# Side-chain changes in a minibinder against a group II intron maturase domain

The surface that the binder covers is largely helical, with aromatic and aliphatic side chains bordered by charged ones. It belongs to a group II intron maturase-specific domain-containing protein from Gammaproteobacteria.

Target sequence: MKRTIESLNPRLRGWANYFGLGESKQAWEELDGWIRRRLRGLIWRQAKTRRRRTELLRKGGLTEERAWHSARNGHGPWWNAGASHMNHAFPKAFFDRLGLVSLASTARYLQRLA

Starting binder sequence: SFEEELKEIYEKYKEMIEELDELIKEAKEKGDEKKAEKLELLRRLVVILYNLVKILKKESKESEEGKRILKAFKIPFDFSEKILEKIKQ

A model of the two together, with the target as the first chain:
């Protein structure tokens, strides 16, 4: 019944290939996100002071007021690493520009090589 | 249990690294540089996963986040194992 229309529709075929990676893709992206959160926690810990934390958040695009309030929240590095202010200041793109290689990208490359 | 599953996946990653080391040595001794390069890339990925599992194991306590991350490590292990078998062929 299904004819060669599926083979003539590259968009449909591409969608099927992408969909076949769904559950696996989510697991890899989960780990990539966990890595980024740990790195944000390290950045927060290394800043040490409210002043330095305010400064890094401002450089990351937060307003002075939001940066100051966030730097004073009293939570630890792991909590702050997952918080909106740190995700705003240090998004995925920040780490990509530093050359952080994603596990998801590496896995896709290995899958093609094998 | 959560702790037992963590220990199990930790040991599985460790064992895969040991197997990869042996296979890389064999490929280099045979002069099969393409196979060695594929194995080394896989080893790099597996070492990263191993170190992340080690961190989770050290910091483990049963929580929603911990269970979610543990589940996330099982799929990359199965993937790595499948890739390894393909490279060995």
């Amino acid at each position: 019944m299904k004819r060669t229309i599926e083979s003539l529709n590259p968009r449909l075929r591409g969608w099927a290939n992408y969909f076949g990676l769904g559950e696996s893709k989510q697991a890899w992206e989960e780990l990539d996100g966990w890595i980024r959160r740990r790195l944000r926690g390290l950045i927060w810990r290394q800043a040490k002071t409210r002043r330095r934390r305010t400064e890094l958040l401002r450089k990351g695009g937060l307003t002075e007021e939001r940066a100051w309030h966030s730097a004073r929240n009293g939570h630890g590095p792991w909590w702050n690493a997952g918080a909106s202010h740190m995700n705003h200041a240090f998004p995925k793109a920040f780490f990509d520009r530093l050359g952080l290689v994603s596990l998801a990208s590496t896995a896709r490359y290995l899958q093609r090589l094998a | 249990s959560f702790e037992e599953e963590l220990k199990e996946i930790y040991e599985k990653y460790k064992e895969m690294i040991e197997e990869l080391d042996e296979l890389i040595k064999e490929a280099k001794e045979k002069g099969d540089e393409k196979k060695a390069e594929k194995l080394e890339l896989l080893r790099r990925l597996v070492v990263i996963l191993y170190n992340l599992v080690k961190i989770l194991k050290k910091e483990s306590k049963e929580s929603e986040e911990g269970k979610r991350i543990l589940k996330a490590f099982k799929i990359p292990f199965d993937f790595s194992e499948k890739i390894l078998e393909k490279i060995k062929q």

The 89-residue binder lays its second and third helices across target Trp28, Leu31, Trp34 and Leu110, and forms salt bridges with target Glu30, Arg37 and Arg38. All structures and shifts in binding described here come from computation rather than measurement. Each step changes the template, meaning the best design so far, and is compared with it. Changed residues always belong to the binder.

## 1. Glu65 to Phe

Changing Glu65 to Phe leaves predicted binding essentially unchanged. In helix 3, the glutamate forms a salt bridge with target Arg37 and rests against target Trp78. Phenylalanine gives up the bridge but touches both Trp78 and Trp34 of the target, and binder Ile55 also reaches that Trp34. Added hydrophobic contact may offset the lost charge pair. The template keeps Glu65.

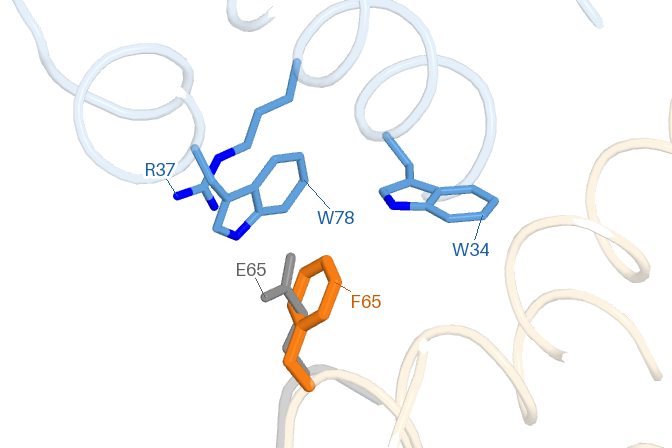
Glu65 to Phe beside target Trp34, Arg37 and Trp78, with the old side chain gray, the new one orange and target residues blue. Each close-up shows one of several predicted models, with close polar atoms joined by dashes; the text goes by what most predictions agree on, which may be fewer bonds.

## 2. Glu59 to Leu and Phe79 to Leu

With Glu59 and Phe79 both changed to Leu, the design ranks far worse, and no reliable bound arrangement emerges. In the template, Glu59 of helix 2 pairs with target Arg38, while Phe79 of helix 3 lies against target Trp28, Ala107, Leu110 and Gln111. Leucine supplies neither the charge nor the broad ring, so either loss could matter. Neither change is kept.

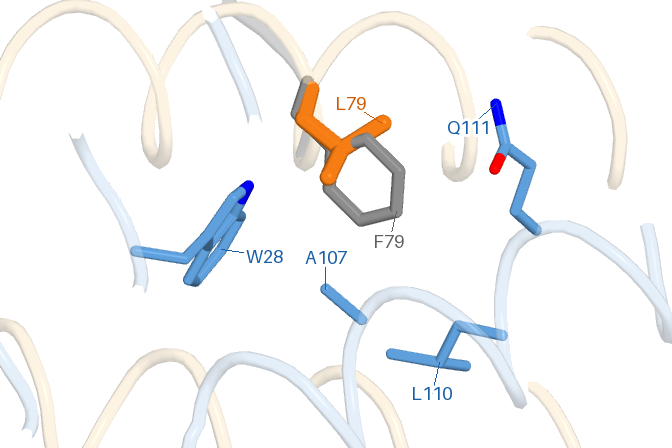
Phe79 to Leu, overlaid on the template's pose, with target Trp28, Ala107, Leu110 and Gln111.

## 3. Leu41 to Gln, Glu65 to Lys and Phe79 to Ala

Together, Leu41 to Gln, Glu65 to Lys and Phe79 to Ala are predicted to diminish binding severely. The model cannot place this binder with confidence. Glutamine puts a polar group where Leu41 of helix 2 meets target Tyr109 and Leu110, lysine brings a like charge toward target Arg37, and alanine removes the ring at 79. Each is a plausible cause, and all are discarded.

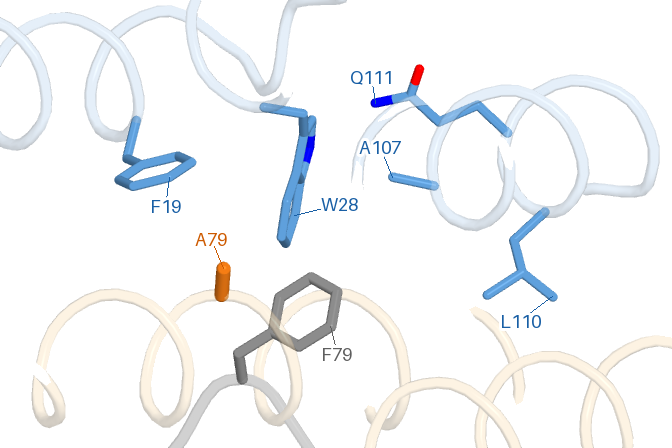
Phe79 to Ala with target Phe19, Trp28, Ala107, Leu110 and Gln111.

## 4. Leu45 to Phe

Predicted binding is improved when Leu45 becomes Phe. This helix 2 position already touches target Trp28, Thr106 and Leu110, and the ring extends to target Ala107. Nearby, binder Leu49 gains contact with target Leu103 as binder Ile48 draws away from it, while binder Ile75 and Pro76 reach target Trp28 and Leu31, respectively. The larger side chain probably fills this hydrophobic patch more completely. Phe45 enters the template.

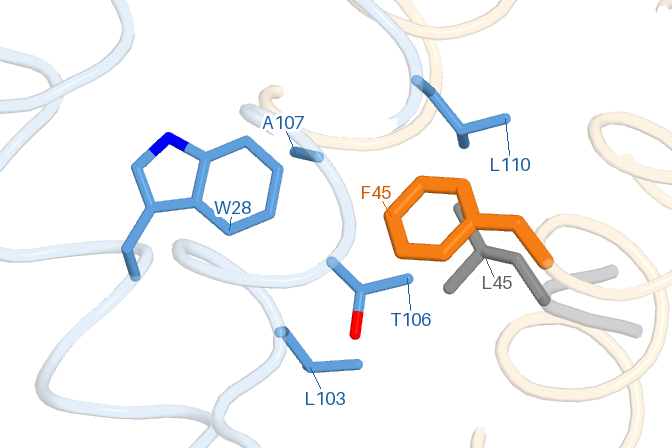
Leu45 to Phe among target Trp28, Leu103, Thr106, Ala107 and Leu110.

## 5. Ile48 to Lys, Ile55 to Thr and Glu59 to Asp

The combination of Ile48 to Lys, Ile55 to Thr and Glu59 to Asp, all in helix 2, is predicted to boost binding. Where Ile48 only grazes target Leu103, lysine lies against it, presumably through its hydrocarbon stem. Thr55 stays beside target Arg38 but loses target Trp34, and the shorter Asp59 preserves the salt bridge to that arginine. More polar residues may suit this border of the interface, although no single change can be credited. All three are carried forward.

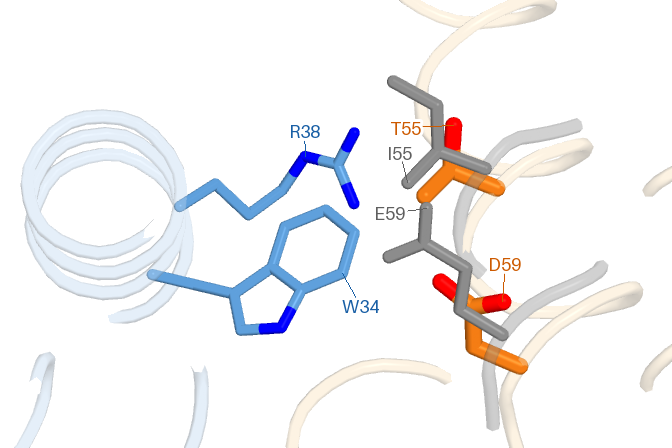
Ile55 to Thr and Glu59 to Asp beside target Trp34 and Arg38.

## 6. Phe79 to Trp

Changing Phe79 to Trp makes the design rank worse. Both rings touch target Trp28, Ala107, Leu110 and Gln111. In this template, however, Phe79 also meets target Tyr18 and Phe19, with a backbone hydrogen bond to the tyrosine. Those interactions disappear, as does the contact between binder Lys82 and target Tyr18, although binder Phe45 gains target Leu103. The bulkier indole may fit poorly with helix 3 as it stands. The template retains Phe79.

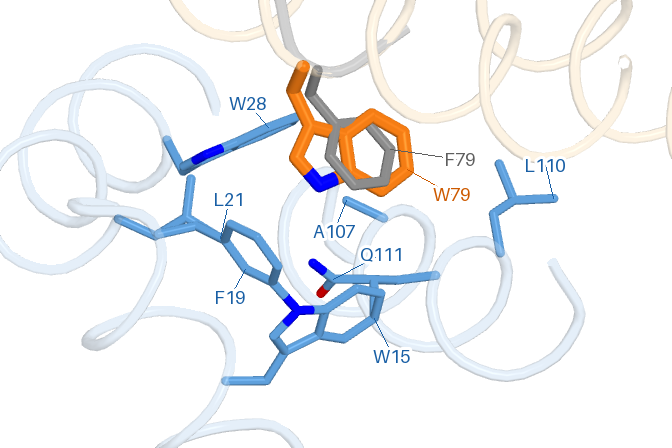
Phe79 to Trp with target Trp15, Phe19, Leu21, Trp28, Ala107, Leu110 and Gln111.

## 7. Leu49 to Gln, Asp78 to Tyr and Lys82 to Arg

Predicted binding is sharply reduced by Leu49 to Gln, Asp78 to Tyr and Lys82 to Arg, and the complex has no dependable pose. In the template, Leu49 touches target Leu103, while Asp78 and Lys82 of helix 3 engage target Tyr18, the aspartate through a backbone hydrogen bond. A polar amide may be costly in the hydrophobic interface, or the larger residues may crowd the tyrosine. The causes cannot be separated, and the template stands.

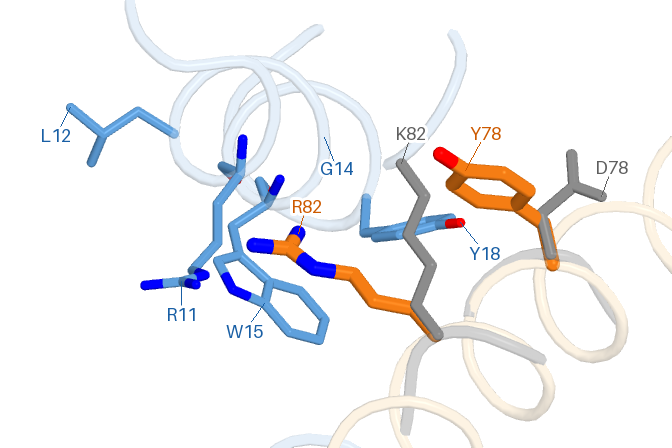
Lys82 to Arg and Asp78 to Tyr, overlaid on the template's pose, near target Arg11, Trp15 and Tyr18.

## 8. Pro76 to Ile

The change from Pro76 to Ile ranks far worse. Isoleucine touches the same target residues as proline, Trp28 and Leu31, but its helix 3 neighbors lose contacts: Ala72 with target Leu31, Phe73 with target Trp34, and Ile75 with target Trp28. This suggests that the branched side chain props the helix away from the surface. Isoleucine is not adopted.

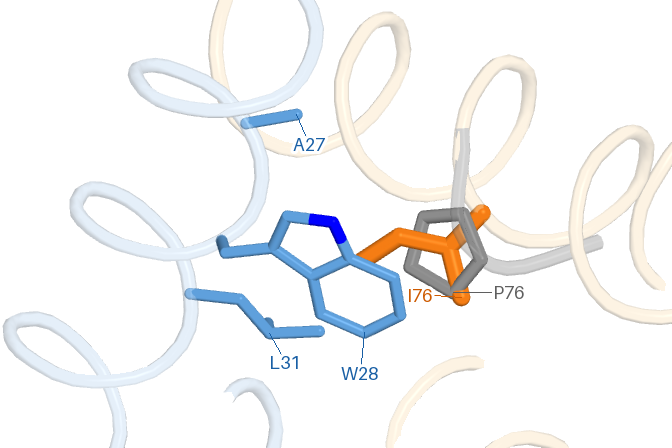
Pro76 to Ile beside target Ala27, Trp28 and Leu31.

## 9. Leu41 to Ala and Ile83 to Gln

Pairing Leu41 to Ala with Ile83 to Gln is predicted to diminish binding greatly. No trustworthy placement of the binder remains. Leu41 only brushes target Tyr109, Leu110 and Leu113 in this template, while Ile83, late in helix 3, touches target Gln111 and Ala114. Both changes remove hydrophobic surface, but such modest contacts do not readily explain so large an effect. Both are dropped.

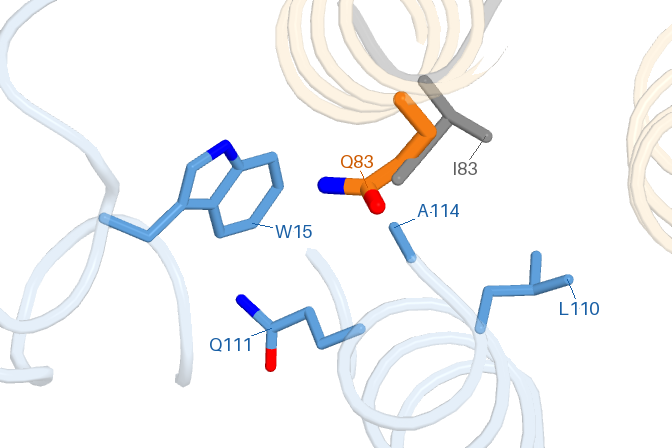
Ile83 to Gln with target Trp15, Leu110, Gln111 and Ala114.

## 10. Pro76 to Ala and Phe79 to Trp

Changing Pro76 to Ala together with Phe79 to Trp is predicted to boost binding. Ala76 keeps target Trp28 but releases target Leu31. Trp79 lies against target Trp28, Ala107 and Leu110, without the phenylalanine's contacts to target Tyr18, Phe19 and Gln111. Binder Phe45, Leu49 and Ile87 gain target Leu103, Trp28 and Ala114, respectively, while binder Ile75, Lys82 and Ile83 lose target Trp28, Tyr18 and Ala114.

Only Ala76 distinguishes this design from that of step 6. Small and favorable to helices, alanine may let helix 3 settle so that the indole fits. Since target Tyr18 is released in both steps, that loss alone cannot explain the earlier result. Both changes join the template.

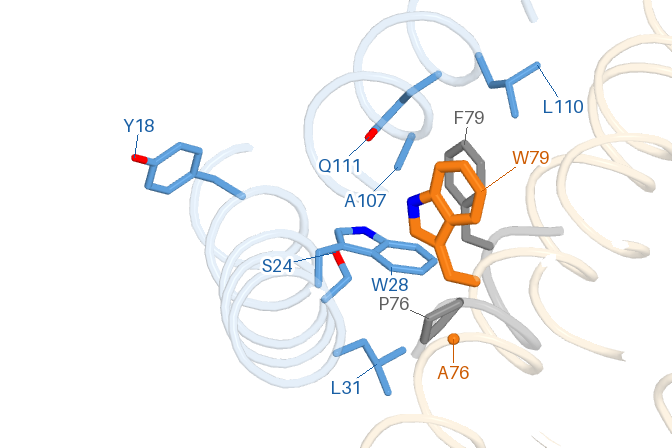
Phe79 to Trp and Pro76 to Ala with target Tyr18, Trp28, Leu31, Ala107, Leu110 and Gln111.

## 11. Ile75 to Val

When Ile75 is shortened to Val, predicted binding is about the same. Either side chain touches target Ser24 and Ala27, so the extra carbon appears dispensable. Farther off, binder Lys38 loses its packing against target Leu113 at no evident cost. Ile75 stays.

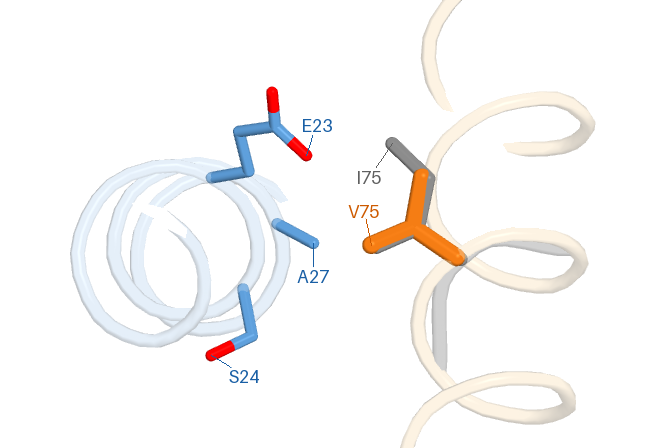
Ile75 to Val near target Glu23, Ser24 and Ala27.

## 12. Leu41 to Val, Glu65 to Tyr and Ile69 to Asn

A design carrying Leu41 to Val, Glu65 to Tyr and Ile69 to Asn ranks worse. Val41 sits more closely against target Tyr109, Leu110 and Leu113, and binder Leu42 gains that Leu110, though binder Ile83 loses target Gln111. Tyr65 contacts target Trp34, Arg37 and Trp78 but forfeits the glutamate's salt bridge and its hydrogen bond to the last of these. Asn69, in helix 3, keeps target Trp34 and loses target Glu30.

Because a ring at 65 is tolerated in step 1, polar Asn69 against a tryptophan is a reasonable suspect, though it is not tested alone. None of the changes is kept.

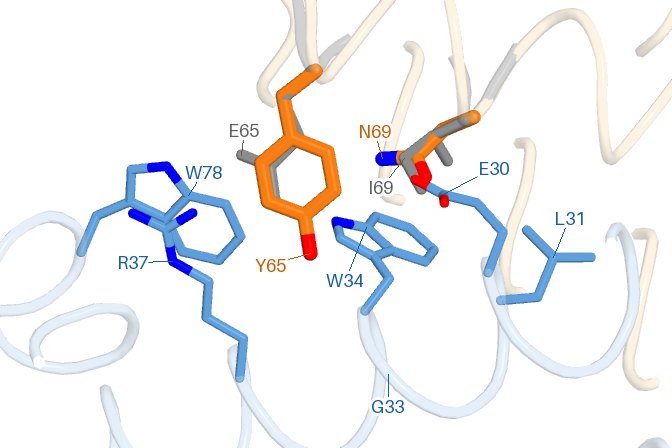
Glu65 to Tyr and Ile69 to Asn with target Glu30, Leu31, Trp34, Arg37 and Trp78.

## 13. Asn51 to Asp

Asn51 to Asp ranks level with the template. Neither residue at this helix 2 position makes lasting contact with the target, so the new charge presumably finds no partner there. Asn51 remains.

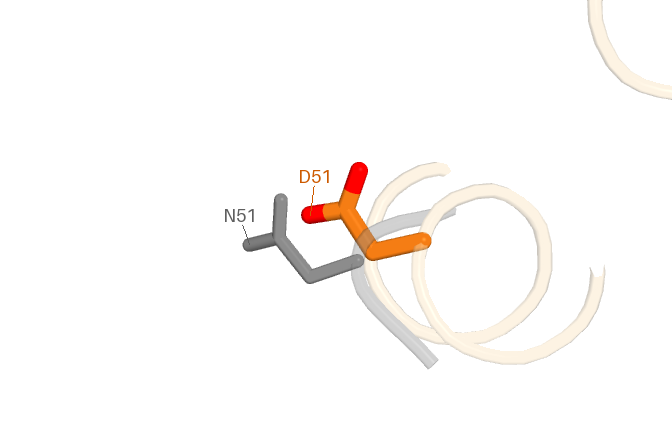
Asn51 to Asp, with no target residue near enough to be drawn.

## 14. Lys7 to Glu and Ile83 to Gln

Predicted binding is effectively unchanged by Lys7 to Glu with Ile83 to Gln. Position 7, in helix 1, is off the interface with either charge. Gln83 touches target Gln111 as isoleucine does, and binder Trp79 now contacts and hydrogen bonds to that target residue. An exposed hydrogen bond may gain little over one to water. The template is left as it is.

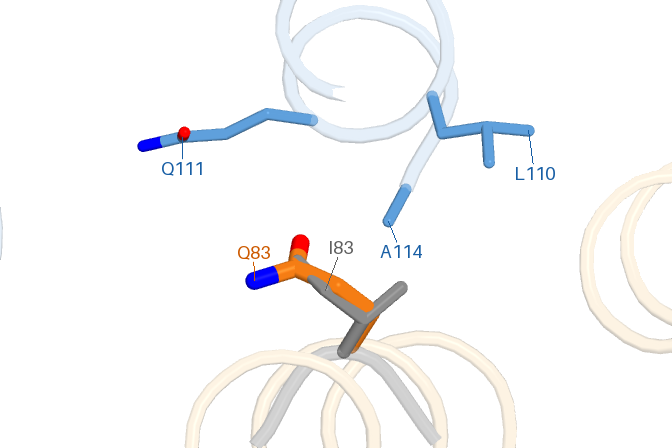
Ile83 to Gln beside target Leu110, Gln111 and Ala114.

## 15. Thr55 to Met

Changing Thr55 to Met is predicted neither to boost nor to diminish binding appreciably. The longer side chain rests against target Arg38, as threonine does, and finds no new partner. This position appears to accept polar and nonpolar residues alike. Thr55 is retained.

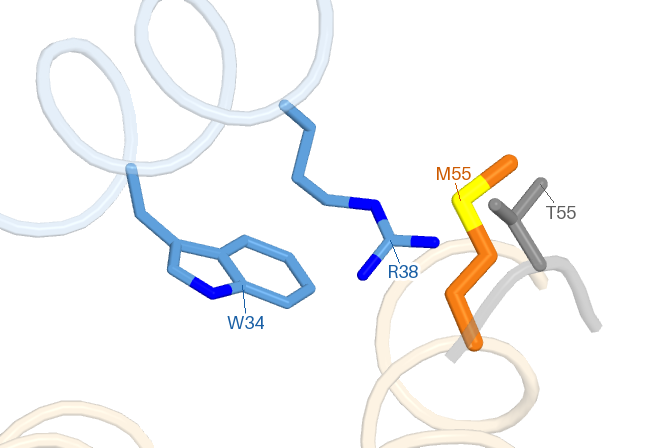
Thr55 to Met near target Trp34 and Arg38.

## 16. Ile83 to Gln

On its own, Ile83 to Gln ranks about the same as the template, which keeps isoleucine. Contact with target Gln111 persists, and the hydrogen bond from binder Trp79 to that residue reappears. This tolerance points toward Ala41 as the problem in step 9, perhaps through weaker packing within the binder, although that step uses an earlier template.

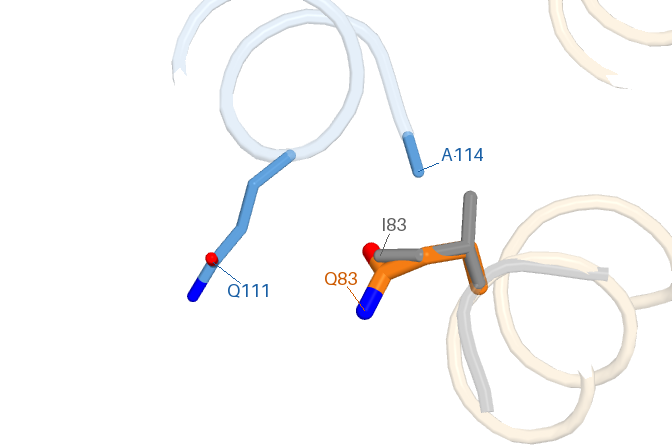
Ile83 to Gln with target Gln111 and Ala114.

## 17. Ser60 to Gly and Lys88 to Thr

With Ser60 to Gly and Lys88 to Thr, predicted binding is much as before. Position 60 lies in a loop and position 88 at the end of helix 3. Neither engages the target steadily before or after, which probably explains the indifference. Neither change is adopted.

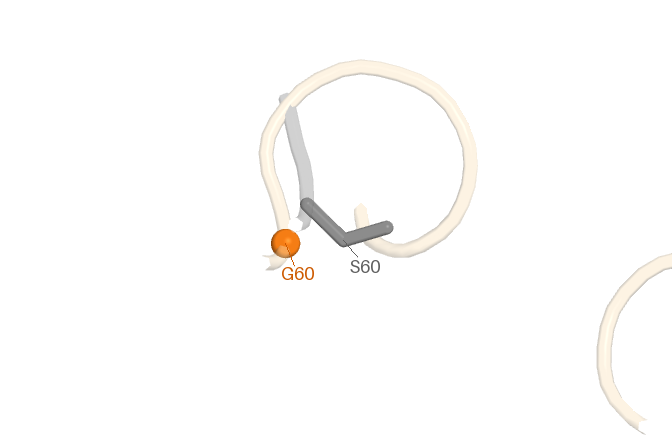
Ser60 to Gly, with no target residue within drawing range.

## 18. Ala72 to Phe

Predicted binding is reduced when Ala72 becomes Phe. The ring keeps alanine's contacts with target Ala27, Glu30 and Leu31 and adds target Gln26, but binder Arg68 and Ile69 no longer pack against that glutamate. As with Ile76, extra bulk on this face of helix 3 seems to displace its neighbors. Ala72 stays.

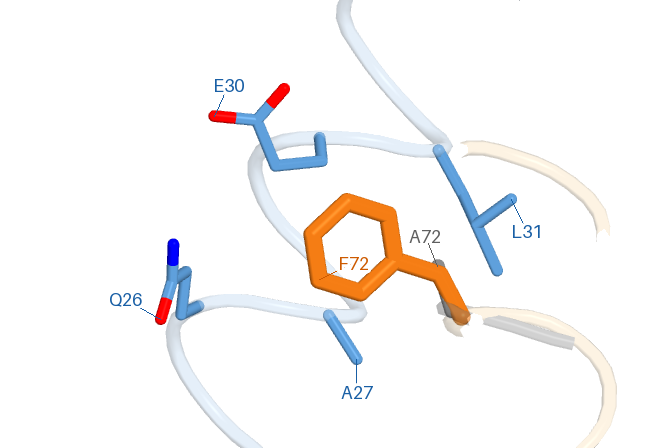
Ala72 to Phe among target Gln26, Ala27, Glu30 and Leu31.

## The best design and what the target favors

The best design is that of step 10, which ranks far better than the start and has a confidently predicted interface. It carries Phe45, Lys48, Thr55, Asp59, Ala76 and Trp79.

Final binder sequence: SFEEELKEIYEKYKEMIEELDELIKEAKEKGDEKKAEKLELLRRFVVKLYNLVKTLKKDSKESEEGKRILKAFKIAFDWSEKILEKIKQ

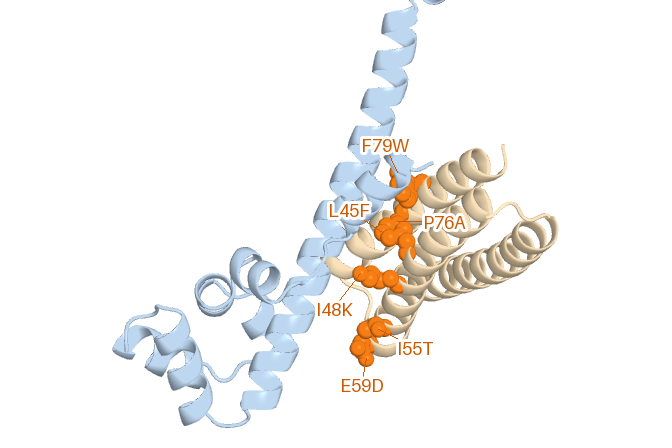
The final complex, with the target pale blue, the binder pale orange and side chains that differ from the start as orange spheres.

The predictions favor large aromatic residues over the patch formed by target Trp28, Ala107 and Leu110: Phe at binder position 45, and Trp at 79 provided that 76 is Ala. Where helix 3 runs close to target Ala27, Trp28 and Leu31, they favor small side chains at 72 and 76. Binder Leu49, Leu52, Leu56, Ile69 and Phe73 complete the hydrophobic interface over target Leu103, Trp34 and their neighbors, although none is tested individually.

At the border, binder Asp59, Glu65 and Arg68 complement target Arg38, Arg37 and Glu30, though a ring can replace the bridge at 65. Positions 55, 75 and 83 tolerate some variation, and changes away from the interface offer no predicted gain. The predictions argue against added bulk at 72 or 76 and, less certainly because these changes come in groups, against shrinking 41 or 79 or making 49 or 69 polar.